# An antibody Fv against the RGS domain of zebrafish rhodopsin kinase grk7a

Target, the RGS domain of Danio rerio grk7a: FESLCEKQPIGKKLFRQYLSQGGPECTTAAEFLDDLNEWELSESAARDKARTNIINKFCKEGSKSSLTFLTGDVATKCKAVSDKDFEEVMGQVKTATKEFLKGKPFTEYQASPFFDKFL

Starting Fv, with heavy (HC) and light (LC) chains each numbered sequentially: VH: QVQLVQSGAEVKKPGSSVKVSCKASGGSFEGSDISWVRQAPGQGLEYLGYIFPFLDKINYNEKFKGRVTITADKSTSTAYMELSSLRSEDTAVYYCAREEFTFTYEEESIFVWGQGTMVTVSS VL: DVVMTQSPLSLPVTLGQPASISCRSSQSLVGRMGYNWLNWFQQRPGQSPRRLIYKASNRDSGVPDRFSGSGSGTDFTLKISRVEAEDVGVYYCMQTAQLPRTFGQGTKLEIK

Co-folded model of the target and the binder:
């Protein structure tokens, strides 16, 4: 999963395109990973703005881009995240998001015509 | 709804080059294989290569080794095939064909051919 | 390259009678998910080709049900249950299992 879908640029591009048709959970998971990556690469005011946008887009109660696949303690931490604990909480959310994608979405991707284009 | 429209017929001299265009409408241009196929008069179909524009992935038939160049312009949804060092044997109708990729193998892909472009190579 | 061999190359048929065209490949056309990557095309006189069958046995949209495809691995067959006048033309098989994609030589179907 990691090398095929996240580390290799062509593999990542292809997997993101596949996920775009996979329904709200897949679309939201992909957006979260990409937005979080943008935050990780950002500096200064852009980094602060990216953090606020991620909290509002994915973590606030009732958001349209809610990470509905999160459960238990991680879901609670995401909803309660602050600027102060953002990095620690997002590390756990990132892991949970990847575990979601490694399941049925990745299995279906590997069984799809899209995976042939990678090979 | 999905259509491919090719550029007009061309008459060329040996040693020159020809570039045929194939403009796509409807469907997903980037999410399609755009193949090039030719047919000499009274002969069968011969595969030249394809491009998958989303990845800029290109494959050529080695028979045409270095003489064929396939490109795509995503902003105009147009594919191009250029054949250089033309010979009389290259006289043929040149077709583009488009196959849109699907999310499952059970789905029927849309497959369409262009109208063809006659290229005549004569001294 | 995968060599595709069609037989017969010329097929005169009486209207209303069945027709059968064979296509053999030099290598298996079975892909990683078990599908046979074999297409059939029809080219009527003066026209561009048209896909009839994909993945060996699936009819394309708008193709009459008198056309059927069968076979697996290296041996494939296109059948027309009752030949009509509009079926005159050249039929090609094409494999997409290996690069470069390759065609059979074509089978010219004519009415006796």
């Amino acid at each position: 999963f990691e090398s095929l879908c996240e580390k290799q640029p062509i593999g990542k591009k292809l997997f993101r395109q596949y996920l775009s048709q996979g329904g709200p959970e897949c679309t939201t998971a992909a957006e979260f990973l990409d937005d979080l990556n943008e935050w990780e690469l950002s500096e200064s005011a852009a980094r602060d703005k990216a953090r606020t946008n991620i909290i509002n887009k994915f973590c606030k109660e009732g958001s349209k881009s809610s990470l509905t696949f999160l459960t238990g303690d991680v879901a609670t931490k995401c909803k309660a995240v602050s600027d102060k604990d953002f990095e620690e909480v997002m590390g756990q959310v990132k892991t949970a998001t990847k575990e979601f994608l490694k399941g049925k979405p990745f299995t279906e991707y590997q069984a799809s015509p899209f995976f042939d284009k990678f090979l | 709804q999905v259509q491919l429209v090719q550029s007009g017929a061309e008459v060329k001299k040996p040693g020159s080059s020809v570039k045929v265009s194939c403009k796509a409408s409807g469907g997903s241009f980037e999410g399609s294989d755009i193949s090039w196929v030719r047919q000499a008069p009274g002969q069968g179909l011969e595969y030249l290569g394809y491009i998958f524009p989303f990845l800029d992935k290109i494959n050529y038939n080695e028979k045409f080794k270095g003489r064929v160049t396939i490109t795509a312009d995503k902003s105009t949804s147009t594919a191009y095939m250029e054949l250089s060092s033309l010979r009389s044997e290259d006289t043929a109708v040149y077709y583009c064909a488009r196959e849109e990729f699907t999310f499952t193998y059970e789905e029927e892909s849309i497959f369409v051919w262009g109208q063809g472009t006659m290229v005549t190579v004569s001294s | 390259d995968v060599v595709m061999t069609q037989s017969p190359l010329s097929l005169p048929v009486t209207l209303g009678q069945p027709a059968s065209i064979s296509c053999r490949s030099s290598q298996s056309l079975v892909g990683r998910m078990g599908y046979n990557w074999l297409n059939w095309f029809q080219q009527r006189p003066g026209q561009s080709p048209r896909r009839l069958i994909y993945k060996a046995s699936n009819r394309d949209s708008g193709v009459p049900d008198r056309f059927s495809g069968s076979g697996s691995g290296t041996d494939f067959t296109l059948k027309i249950s009752r030949v009509e006048a509009e079926d005159v033309g050249v039929y090609y098989c094409m494999q997409t299992a290996q690069l470069p994609r390759t065609f059979g030589q074509g089978t010219k179907l004519e009415i006796k």

All structures and binding effects described here are computed, and none has been measured.

## CDR-H2 and CDR-H3 against the target helices

The first variant, HC p.Leu55Tyr, replaces a leucine that rests against target Ile10 and Leu14. It ranks worse than the starting design, which is retained. The tyrosine cannot be placed reliably, so it is only an inference that this nonpolar patch prefers a smaller, aliphatic side chain.

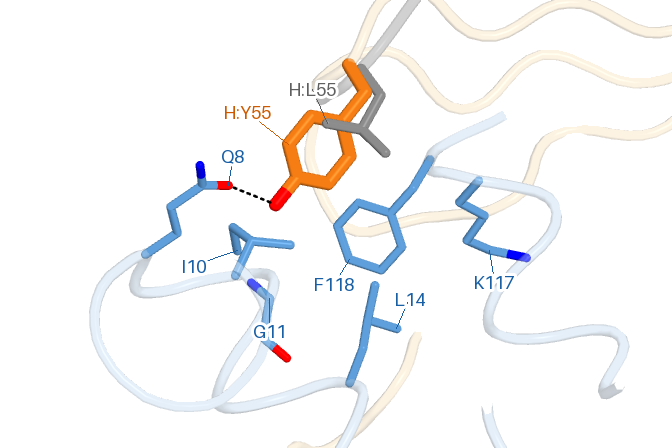
HC p.Leu55Tyr near target Ile10, Leu14 and Lys117, with the old binder superposed on the new pose, the old side chain gray, the new one orange and target residues blue. In every panel, a dashed line is a polar contact in that particular model; some don't hold up in repeat predictions, and the text doesn't count them.

In HC p.Leu55Ile + p.Phe103Tyr, the same leucine changes along with a phenylalanine lying against target Tyr18, Gln21 and Phe114. Predicted affinity increases, and this becomes the best design so far. Both new residues preserve the earlier packing, and HC Tyr103 adds a hydrogen bond to target Gln17. That bond or the shape of isoleucine could be responsible, but their contributions cannot be separated.

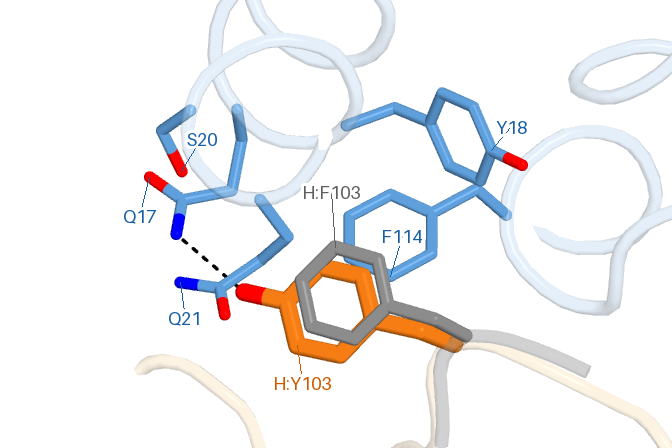
HC p.Phe103Tyr among target Gln17, Tyr18, Gln21 and Phe114.

HC p.Phe54Leu + p.Tyr105Arg alters two aromatic residues. HC Phe54 covers target Lys13, Leu14 and Gln17, with a backbone hydrogen bond to Lys13; HC Tyr105 lies along target Ala111, Ser112 and Pro113 and hydrogen-bonds to Asp116. The pair is predicted to impair binding severely and is dropped. Neither replacement has a dependable modelled position. Lost ring packing is a plausible cause, although neither substitution can be blamed individually.

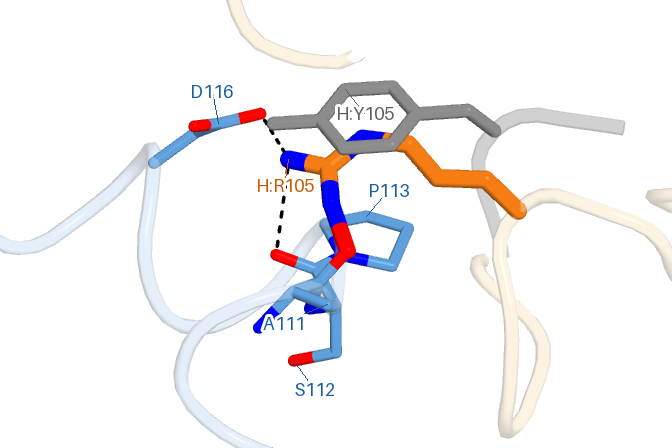
HC p.Tyr105Arg beside target Ala111, Ser112, Pro113 and Asp116.

## The surface around target Pro113 and Asp116

LC p.Arg32Phe replaces a CDR-L1 arginine that forms a salt bridge with target Asp116, touches Phe115 and hydrogen-bonds to the backbone of Gln110 and Ser112. The variant underperforms the best design so far in silico and is set aside. Phenylalanine contacts target Ala111, Phe115, Asp116 and Leu119, but this packing apparently cannot repay the loss of the polar interactions.

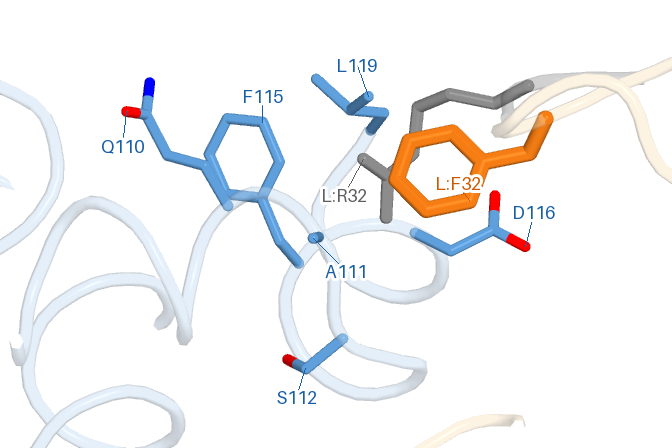
LC p.Arg32Phe with target Gln110, Ala111, Ser112, Phe115, Asp116 and Leu119.

HC p.Phe101Val + p.Tyr105Leu changes a CDR-H3 phenylalanine touching target Phe114 and the tyrosine that spans Ala111 to Pro113 and bonds to Asp116. The combination is predicted to be tolerated, without a gain, and is not carried forward. HC Val101 meets target Pro113 and Phe114, while HC Leu105 keeps Ala111 and Pro113 but loses Ser112 and the hydrogen bond. Neither ring seems indispensable, though opposing effects could cancel.

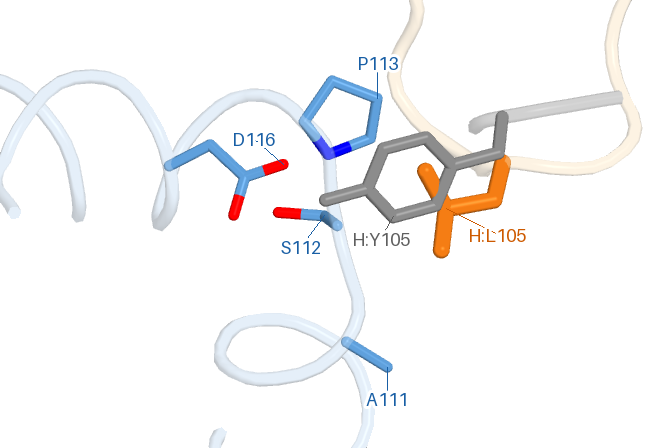
HC p.Tyr105Leu alongside target Ala111, Ser112, Pro113 and Asp116.

LC p.Trp37Tyr exchanges a CDR-L1 tryptophan that only grazes target Asp116. It ranks slightly better and joins the best design so far. Tyrosine makes equally marginal contact, so the contacts do not explain the small gain.

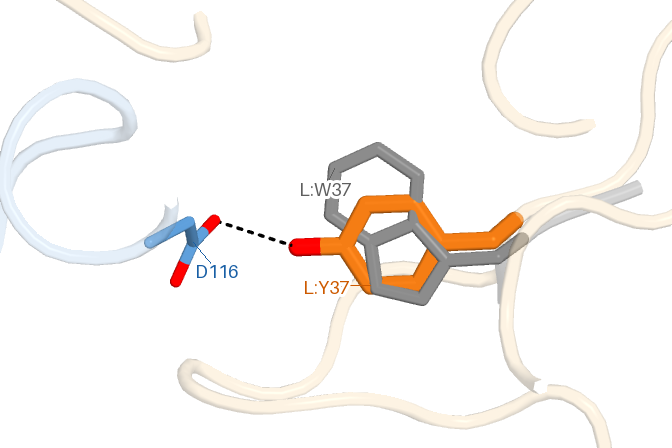
LC p.Trp37Tyr near target Asp116.

## The surface around target Gln17 and Tyr18

HC p.Gly31Leu adds a side chain at a CDR-H1 position with no persistent target contact. Predicted affinity increases slightly, and the substitution is kept. The leucine reaches target Gln17, while HC Phe101 gains contact with Pro113 and Lys117. Extra buried surface probably helps, even though LC Arg101 now sits near the similarly charged target Lys117.

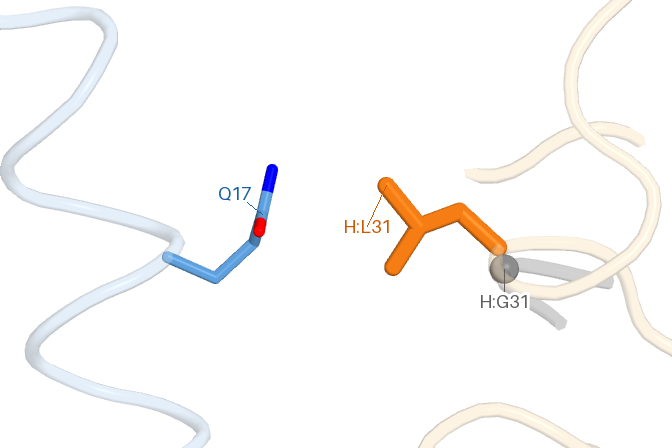
HC p.Gly31Leu next to target Gln17.

HC p.Tyr103His replaces the tyrosine that hydrogen-bonds to target Gln17 and nestles among Tyr18, Gln21 and Phe114. The ranking is essentially unchanged, so tyrosine stays. Histidine keeps the same packing partners and bonds instead to the backbone of target Tyr18. This suggests that either polar ring suits the site, and that the bond to Gln17 is replaceable.

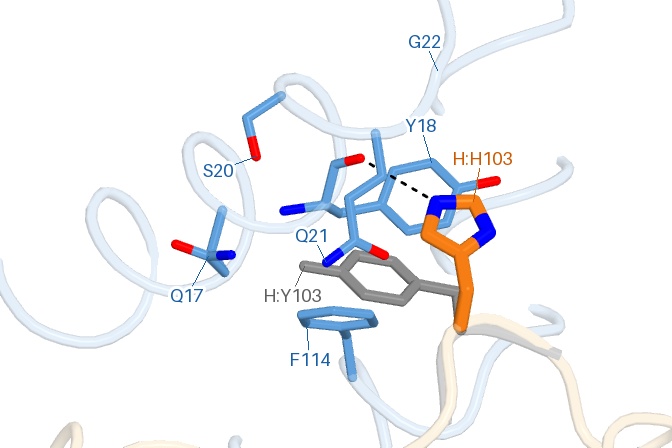
HC p.Tyr103His with target Gln17, Tyr18, Gln21 and Phe114.

## The charges at target Asp116 and Lys117

LC p.Arg32Lys alters the arginine that pairs with target Asp116 and also engages Gln110, Ser112 and Phe115. Predicted affinity holds about level, and arginine is retained. Lysine preserves only the salt bridge; elsewhere, packing against target Ala111 is lost and packing against Lys117 grows. Taken with the phenylalanine variant, this implies that positive charge matters more here than the hydrogen bonds to the target backbone.

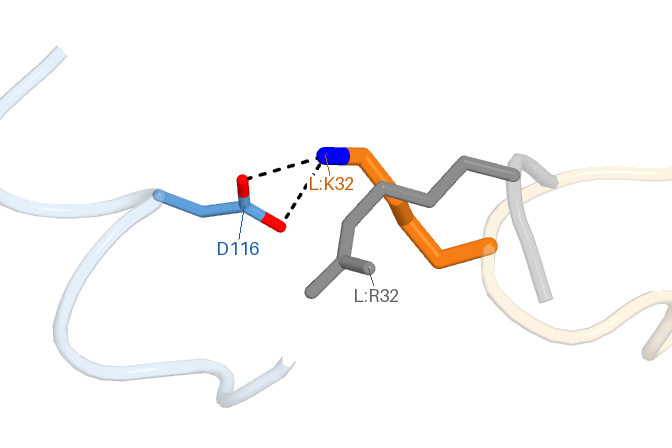
LC p.Arg32Lys beside target Asp116, with the old binder superposed on the new pose.

HC p.Lys57Glu reverses the charge of a CDR-H2 residue that hydrogen-bonds to the backbone of target Lys117. It ranks alongside the best design so far and is not adopted. Glutamate forms a salt bridge with that same lysine. The new ion pair may merely offset the lost hydrogen bond and the cost of shedding water.

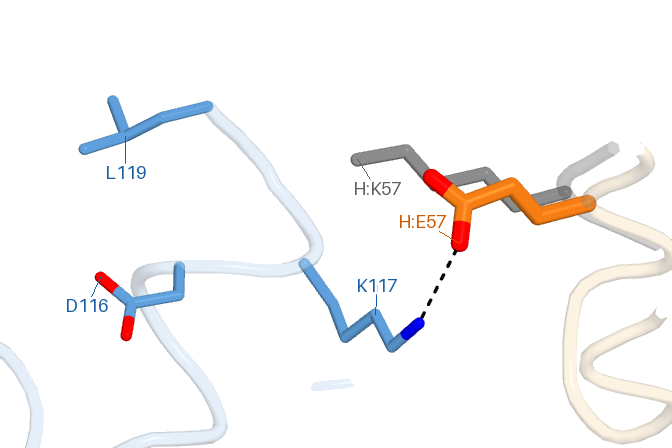
HC p.Lys57Glu near target Asp116, Lys117 and Leu119.

HC p.Asp33Gln + LC p.Tyr37His changes a CDR-H1 aspartate salt-bridged to target Lys117 and the tyrosine at the fringe of Asp116. Together they are predicted to be damaging, and neither is kept. HC Gln33 offers the lysine a neutral hydrogen bond, while LC His37 has no stable contact with the target. Loss of the ion pair is a likely cause, but LC position 37 has already affected the ranking with little contact and may contribute.

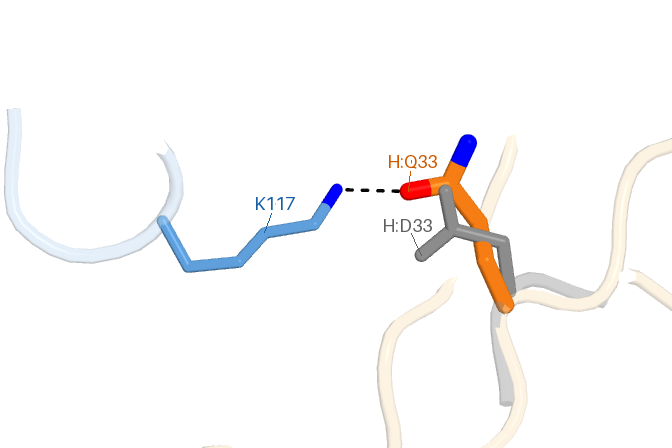
HC p.Asp33Gln facing target Lys117.

## CDR-H3 and CDR-L1 along target Ala111 to Phe114

HC p.Thr102Pro + LC p.Met33Lys replaces a threonine that brushes target Pro113 and Phe114 and a methionine resting on Ala111. The variant performs much like the best design so far in silico and is not taken further. HC Pro102 settles against target Pro113, whereas LC Lys33 hardly reaches Ala111. LC Arg32 also shifts a backbone hydrogen bond from target Ser112 to Ala111 and leaves Phe115. Small gains and losses may balance.

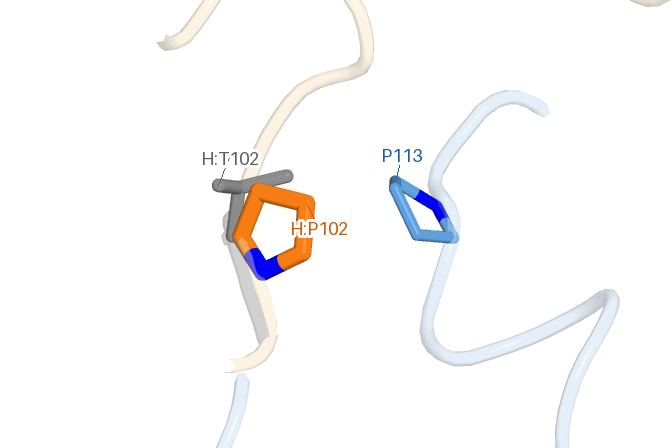
HC p.Thr102Pro beside target Pro113.

LC p.Met33Pro changes only the methionine against target Ala111. It is predicted to be tolerated with no clear benefit, so methionine remains. Proline makes no lasting target contact, and HC Tyr105 also loses touch with Ala111, suggesting that packing on this alanine contributes little.

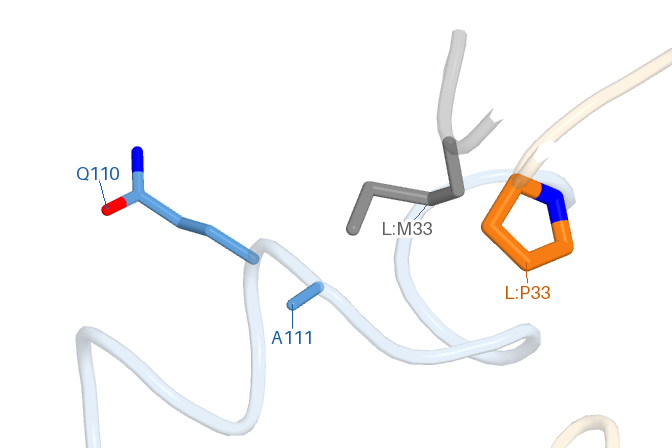
LC p.Met33Pro near target Gln110 and Ala111.

HC p.Phe101Ile replaces the ring that now contacts target Pro113, Phe114 and Lys117. It outperforms the best design so far in silico and is adopted. Isoleucine keeps the same partners, and HC Ile55 gains contact with target Lys117. A compact, branched side chain may fit this surface more closely. The similar valine brought no gain, but it is smaller and was accompanied by a substitution at HC position 105.

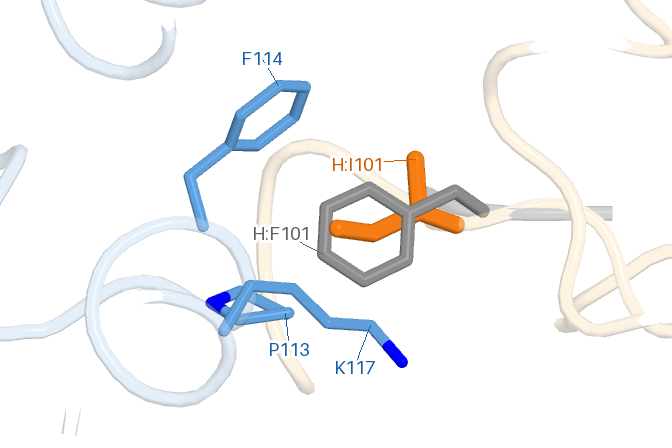
HC p.Phe101Ile among target Pro113, Phe114 and Lys117.

## The interface as a whole

The best design overall carries HC p.Gly31Leu + p.Leu55Ile + p.Phe101Ile + p.Phe103Tyr and LC p.Trp37Tyr. It ranks far better than the starting design, and its interface is predicted with confidence.

Its sequence is: VH: QVQLVQSGAEVKKPGSSVKVSCKASGGSFELSDISWVRQAPGQGLEYLGYIFPFIDKINYNEKFKGRVTITADKSTSTAYMELSSLRSEDTAVYYCAREEITYTYEEESIFVWGQGTMVTVSS VL: DVVMTQSPLSLPVTLGQPASISCRSSQSLVGRMGYNYLNWFQQRPGQSPRRLIYKASNRDSGVPDRFSGSGSGTDFTLKISRVEAEDVGVYYCMQTAQLPRTFGQGTKLEIK

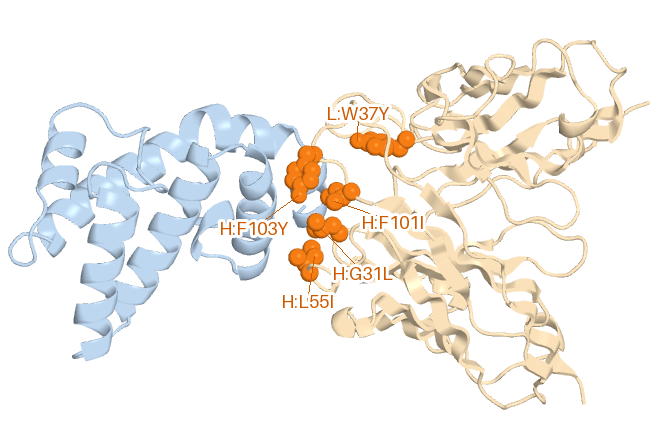
The final complex, with the target pale blue, the binder pale orange and side chains that differ from the start as orange spheres.

The predictions favor a binder that combines close packing on the target helices with complementary charges at Asp116 and Lys117. Branched aliphatic residues suit HC position 55, against target Ile10 and Leu14, and HC position 101, where isoleucine is preferred over phenylalanine. HC position 103 accepts a hydrogen-bonding ring, tyrosine or histidine, among target Tyr18, Gln21 and Phe114. HC Leu31 and LC Tyr37 each add a small predicted advantage.

For the charged patch, the predictions favor arginine or lysine at LC position 32, opposite target Asp116, and probably aspartate at HC position 33, opposite Lys117. HC Phe52 also lies against that lysine but was never varied. HC positions 57 and 102 and LC position 33 appear permissive toward the substitutions tried.

The changes to avoid, on these predictions, are tyrosine at HC position 55, phenylalanine at LC position 32, the pair HC p.Asp33Gln + LC p.Tyr37His and, above all, HC p.Phe54Leu + p.Tyr105Arg. Keeping HC Phe54 and Tyr105 is the cautious choice, although leucine at HC position 105 is tolerated in combination with HC Val101.